# Substitutions in a minibinder against ferredoxin:thioredoxin reductase

The target was a bacterial ferredoxin:thioredoxin reductase.

Target sequence: MTPEQLLDCLAKSAATKGYYLHADREHCLGTAESLLANKERYGYMCCPCRLACADKQQDSDIICPCVYRDDDIAEYGACFCSFYVSGEHKDDPDFFPDVEERRDPSRGL

Starting binder sequence: SKELILQINKIVLKIVKEHPKAKLPFMKALQNYFPEGTEETMNRFMYLIAKYGTKEQMERVDELIRRLQ

In silico complex, binder last:
Amino acid sequence: MTPEQLLDCLAKSAATKGYYLHADREHCLGTAESLLANKERYGYMCCPCRLACADKQQDSDIICPCVYRDDDIAEYGACFCSFYVSGEHKDDPDFFPDVEERRDPSRGL
Amino acid sequence: SKELILQINKIVLKIVKEHPKAKLPFMKALQNYFPEGTEETMNRFMYLIAKYGTKEQMERVDELIRRLQ
């Protein structure tokens, strides 16, 4: 699977919830490459902006799309990696808000 | 050594708070360094620390990396 094929799949999935991929194509391709690298390394598409603990069950909350996406988009307009955005920001390639970590820090390492 | 990695991650999160666009490349560099501490992966990670962090943050990370080795 290529990064472009993954982006197409994820864009279609995100659209079912009214979300969009970030307007910066290079950022989206980089995110997709990191997701594919994580899938190869760990066996699941762990969030590329967090440190995986190499246990799928313990990392289940941060498998992309993570359980925090809805709350982060509602609060900030973007997910933690700024990969998914709300429709308000769908055409803004410079939209990179400071999305705070809402994951319990004890769940990672 | 797990505690040292957590301290490095906290510093990275502080840096990316001021530079949200850099979050993905920063975390990718940290993830590449963590499983393998090669000269190449360390240099890439320290480049980002030097580019976006303060001198104090860079010196702290450099100290923590030395302790990991």

All structures were predicted, and the binding outcomes were computed from them rather than measured.

## Design 1: K23H

The binder bearing K23H was predicted to bind about as well as its parent, the starting sequence. In helix 2, Lys23 had touched target Cys49 and Phe80 and hydrogen-bonded to the backbones of Phe80 and Val99. His23 kept the packing and bonded to the Cys49 backbone instead, while binder Lys28 gained a salt bridge to target Glu33, perhaps compensating. The parent was retained.

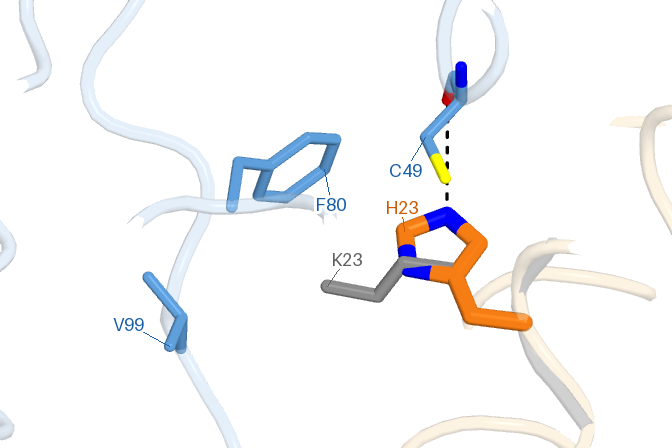
K23H beside target Cys49, Phe80 and Val99, with the old side chain gray, the new one orange and target residues blue. Each close-up shows one of several predicted models, with close polar atoms joined by dashes; the description keeps to bonds found in a majority of the models.

## Design 2: L24M and M27F

Predicted affinity decreased relative to the parent following L24M and M27F, both in helix 2. Met24 kept leucine's contacts with target Thr31, Pro48 and Cys49 but lost His27, and Phe27 kept target Cys49 and Arg50 but lost Leu51. Binder Lys23 also lost its bond to target Val99. The new shapes may have fitted this surface less closely, although their effects were not separated. The pair was dropped.

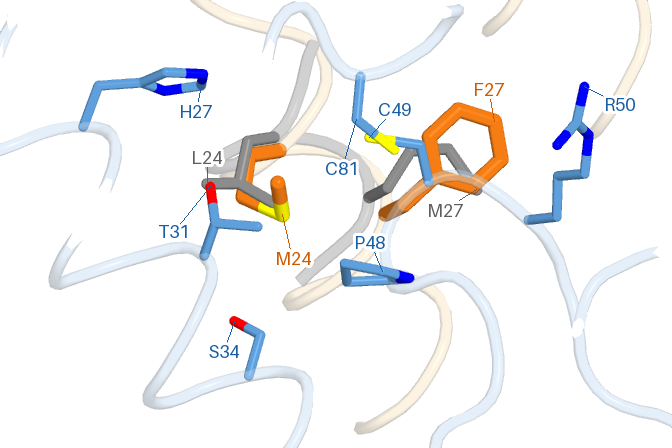
L24M and M27F with target His27, Thr31, Pro48, Cys49 and Arg50.

## Design 3: K21I and L24Y

K21I and L24Y rendered the binder far less potent than the parent in the predictions. In helix 2, Lys21 had rested against target Phe96, and Leu24 between a target helix and the Pro48–Cys49 loop. The variant could not be placed reliably, so contacts offered no explanation. Tyrosine may have been too bulky for this space. Neither substitution was kept.

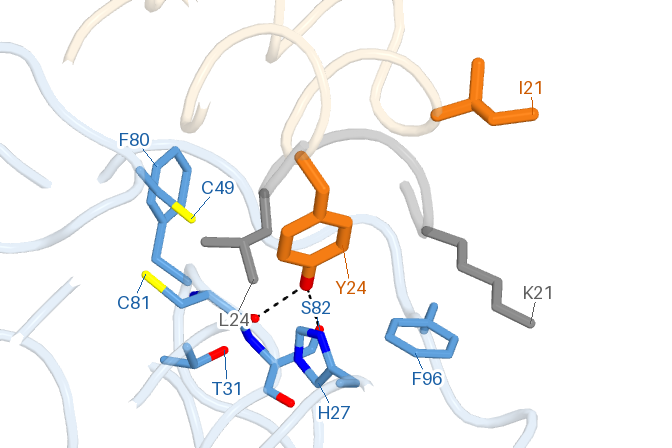
L24Y and K21I with target His27, Thr31, Cys49, Phe80 and Phe96.

## Design 4: L24N and Q31D

In the modelled complex, the L24N/Q31D variant bound far less favorably than the parent. Asn24 hydrogen-bonded to target Thr31 but lost His27. Further along helix 2, Gln31 had bonded to the backbones of target Pro48 and Arg50, whereas Asp31 formed a salt bridge with Arg41 and bonded to Tyr42 and the Ala52 backbone. Polar groups must shed water to enter an interface, and the new bonds may not have repaid that cost. The parent was retained.

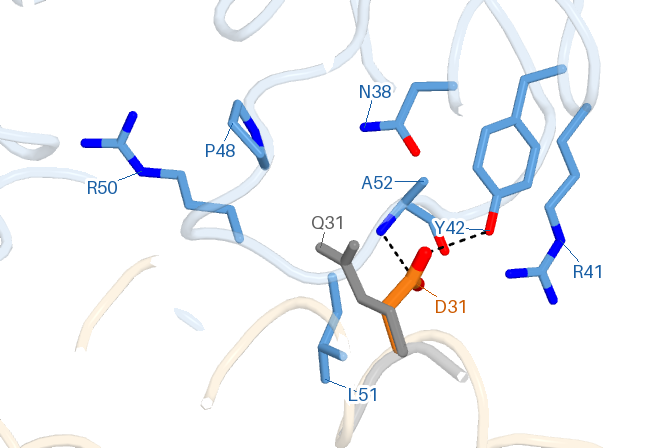
Q31D with target Arg41, Tyr42, Pro48, Arg50 and Ala52.

## Design 5: L6Y and M27S

The L6Y/M27S variant was a worse predicted binder than the parent. In helix 1, Tyr6 lost leucine's contact with target Leu109, and binder Lys2 also parted from that residue. Ser27 hydrogen-bonded to the target Cys49 backbone but, unlike methionine, did not reach Arg50 or Leu51. Reduced packing at either site could have been responsible, and both substitutions were discarded.

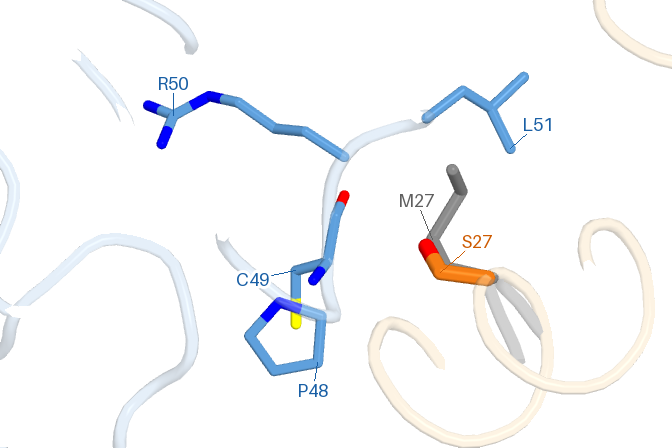
M27S with target Pro48, Cys49, Arg50 and Leu51.

## Design 6: K28V

The binder bearing K28V was predicted to hold the target better than the parent. At this helix 2 position, lysine and valine alike only grazed target Ser34 and Pro48, but binder Asn32 gained a hydrogen bond to target Arg41. The benefit may have been indirect, perhaps from removing a flexible, charged side chain at the interface rim. This design became the parent.

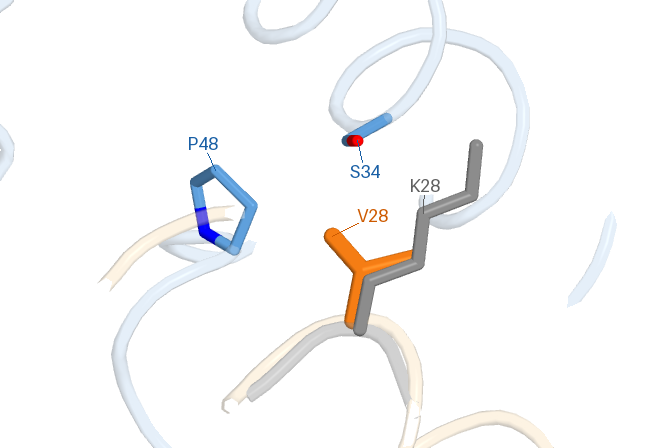
K28V with target Ser34 and Pro48.

## Design 7: P20I and L30V

Computed affinity fell far below that of the parent following P20I and L30V. In helix 2, Pro20 had lain against target Phe96, Pro97 and Asp98, and Leu30 against Leu51. No dependable model of the complex emerged. Loss of proline's rigid ring or of leucine's reach was a possible cause, and the pair was dropped.

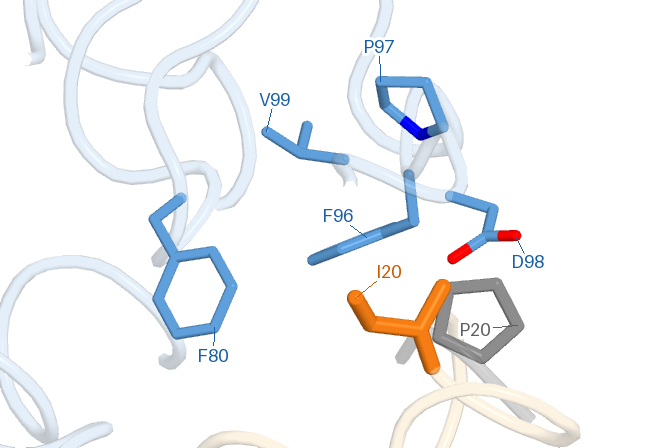
P20I, with the variant overlaid on the parent's pose, near target Phe96, Pro97 and Asp98.

## Design 8: L6V

L6V left the binder's predicted potency about equal to the parent's. Valine preserved the contact between this helix 1 position and target Leu109, suggesting that a smaller aliphatic side chain sufficed. The substitution was not carried forward.

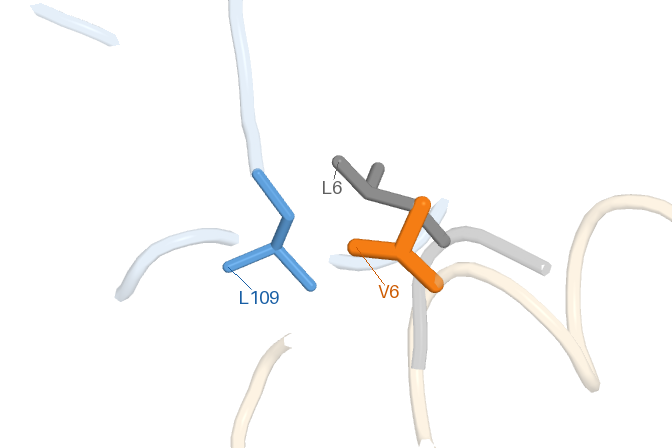
L6V with target Leu109.

## Design 9: N32Q

In the modelled complex, the N32Q variant bound about as favorably as the parent. Asn32 in helix 2 had hydrogen-bonded to target Arg41, which the longer glutamine only brushed. Binder Gln31 shifted a bond from the backbone of target Pro48 to that of Cys47, and binder Met27 lost target Leu51. The Asn32 bond thus appeared dispensable, making it a doubtful explanation for the K28V gain. Asn32 was retained.

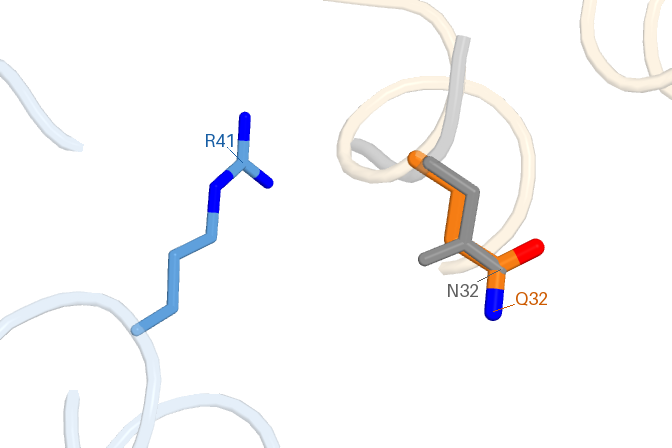
N32Q with target Arg41.

## Design 10: K17I and K23W

The K17I/K23W variant was predicted to be a far worse binder than the parent. Lys17 in helix 1 had formed salt bridges with target Asp98 and Glu100, and Lys23 had bonded to the nearby target backbone. The variant's placement was too uncertain to assign contacts. Removing both positive charges beside an acidic loop was a plausible cause, as was tryptophan's bulk. Both lysines were retained.

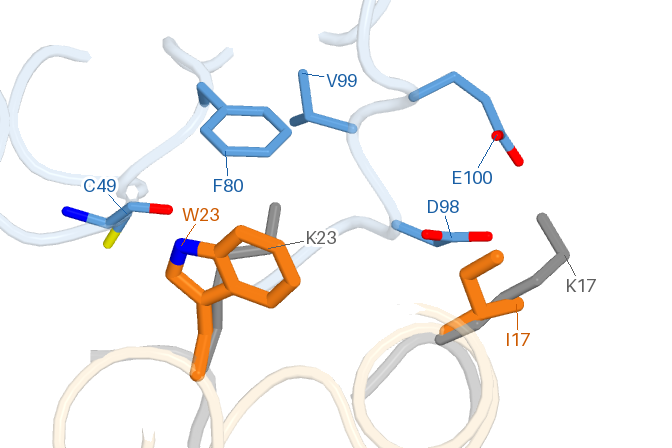
K23W and K17I, overlaid on the parent's pose, with target Phe80, Asp98, Val99 and Glu100.

## Design 11: L24Q

The binder bearing L24Q was predicted to bind far worse than the parent. Leu24 had nestled among target His27, Gly30, Thr31, Pro48 and Cys49. Gln24 hydrogen-bonded to Thr31 and the Gly30 backbone but lost His27 and Pro48. This single substitution suggested that the site favored a closely fitting nonpolar side chain, consistent with the paired designs containing methionine, tyrosine or asparagine here. Leu24 was retained.

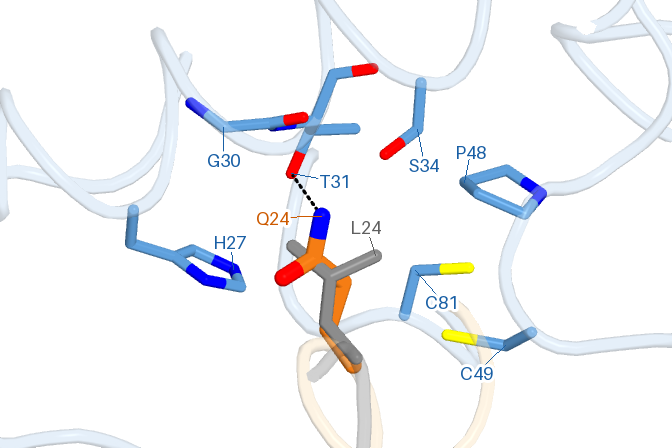
L24Q with target His27, Gly30, Thr31, Pro48 and Cys49.

## Design 12: L6P

Predicted affinity stayed near the parent's following L6P. Pro6 touched target Ser106 instead of Leu109, while binder Asn9 bonded to the backbone of target Pro105 and binder Lys10 leaned against that residue. Proline usually strains a helix, but its place early in helix 1 and the added contacts may have limited the cost. The parent was unchanged.

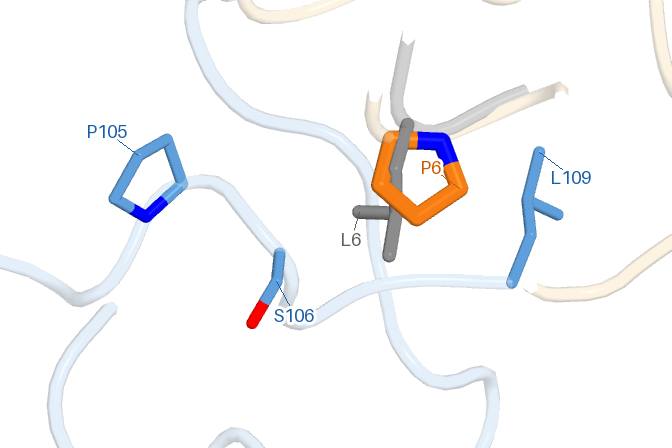
L6P with target Pro105, Ser106 and Leu109.

## Design 13: K10L and K14E

K10L and K14E together rendered the binder more potent than the parent in the predictions. Neither helix 1 lysine had engaged the target consistently, nor did Glu14. Leu10, however, met target Pro105, and binder Leu6 extended its contacts to Pro105 and Ser106. A broader nonpolar patch could explain the gain, although a charge effect from K14E could not be excluded. This design became the parent.

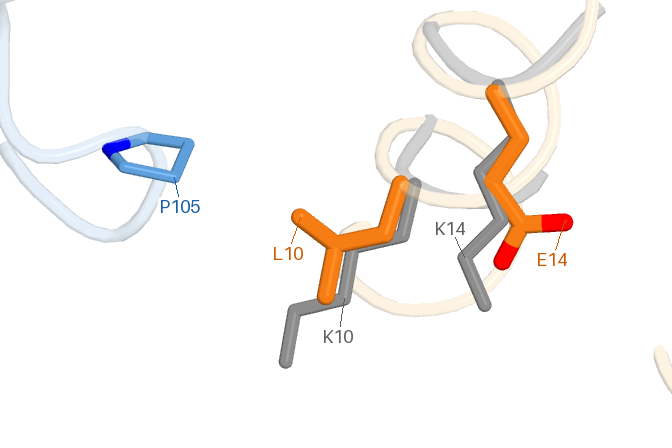
K10L and K14E with target Pro105.

## Design 14: K17R

In the modelled complex, the K17R variant bound about as favorably as the parent. Arg17 preserved the salt bridges to target Asp98 and Glu100 and added packing against Glu100. Positive charge seemed to matter more than the group carrying it. Lys17 was retained.

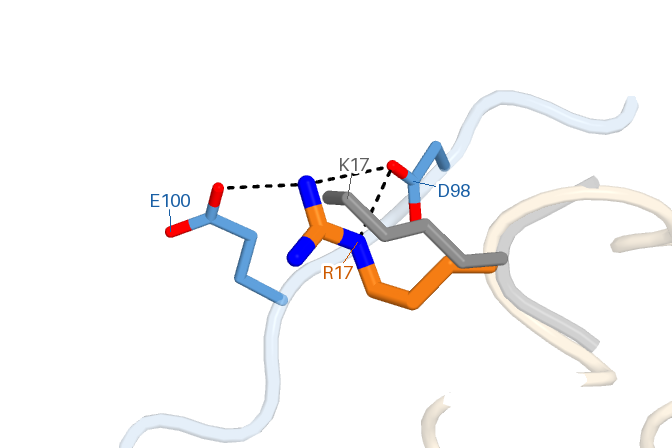
K17R with target Asp98 and Glu100.

## Design 15: P35Y

The P35Y variant was a better predicted binder than the parent. Pro35 in helix 2 had made no persistent contact in the parent, whereas Tyr35 lay against target Arg41 and Tyr42. Binder Glu36 gained a salt bridge to Arg41, and binder Phe34 and Ile5 reached target Leu51 and Leu109, respectively. The aromatic ring and these additions apparently outweighed contacts lost by binder Pro20 and Leu24. This design became the parent.

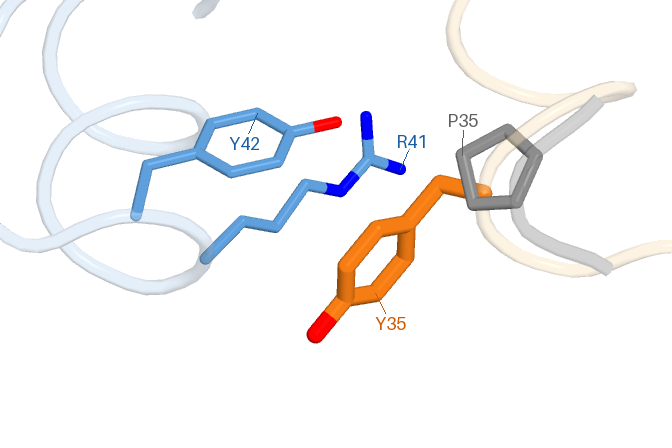
P35Y with target Arg41 and Tyr42.

## Design 16: N9I and Y35D

The binder bearing N9I and Y35D was predicted to bind about as well as the parent. In helix 1, Ile9 kept asparagine's contact with target Leu51 and added Leu109. Asp35 replaced aromatic packing with a salt bridge to target Arg41 and a hydrogen bond to Tyr42. Both substitutions may have been neutral, or their effects may have cancelled. Neither was carried forward.

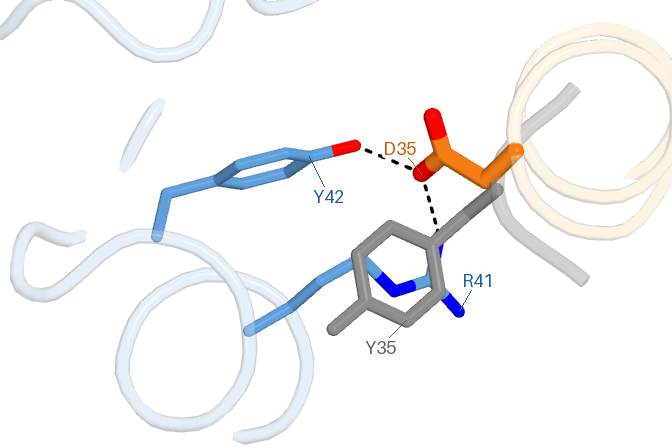
Y35D with target Arg41 and Tyr42.

## Combined substitutions: K10L, K14E, K28V and P35Y

Design 15 was the best overall. Its interface was modelled with confidence, and it was predicted to bind far better than the starting binder.

Final binder sequence: SKELILQINLIVLEIVKEHPKAKLPFMVALQNYFYEGTEETMNRFMYLIAKYGTKEQMERVDELIRRLQ

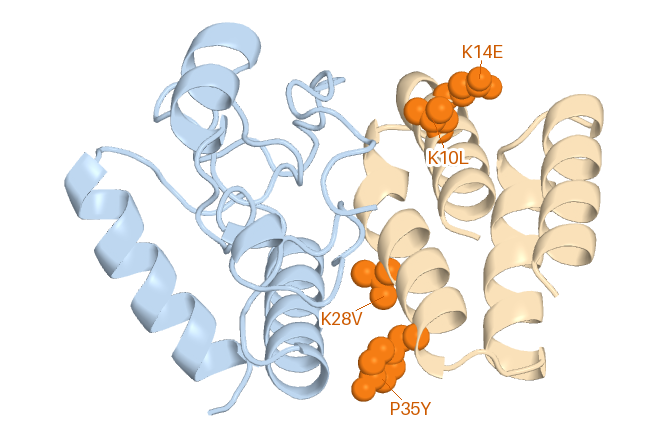
The final complex, with the target pale blue, the binder pale orange and side chains that differ from the start as orange spheres.

## What the predictions favored

At the center of the interface, the predictions favored nonpolar side chains on binder helix 2: Leu24 between target His27, Thr31 and the Pro48–Cys49 loop, with Met27 and Leu30 extending toward target Leu51. Near the acidic target loop, they favored lysine or arginine at binder position 17, a hydrogen-bond donor such as lysine or histidine at 23, and proline at 20. Support for positions 20, 27 and 30, and for needing charge at 17, came only from paired substitutions.

At the edges, the preferred binder had valine at 28, Leu10 against target Pro105 (introduced with Glu14), and Tyr35 against target Arg41 and Tyr42. Aspartate at 35 served comparably alongside Ile9, and positions 6 and 32 tolerated the single substitutions tried.

The clearest change to avoid was a polar replacement for binder Leu24, even one that added hydrogen bonds. The predictions also disfavored designs with large aromatic residues at binder positions 23, 24 or 27, although each carried a second substitution.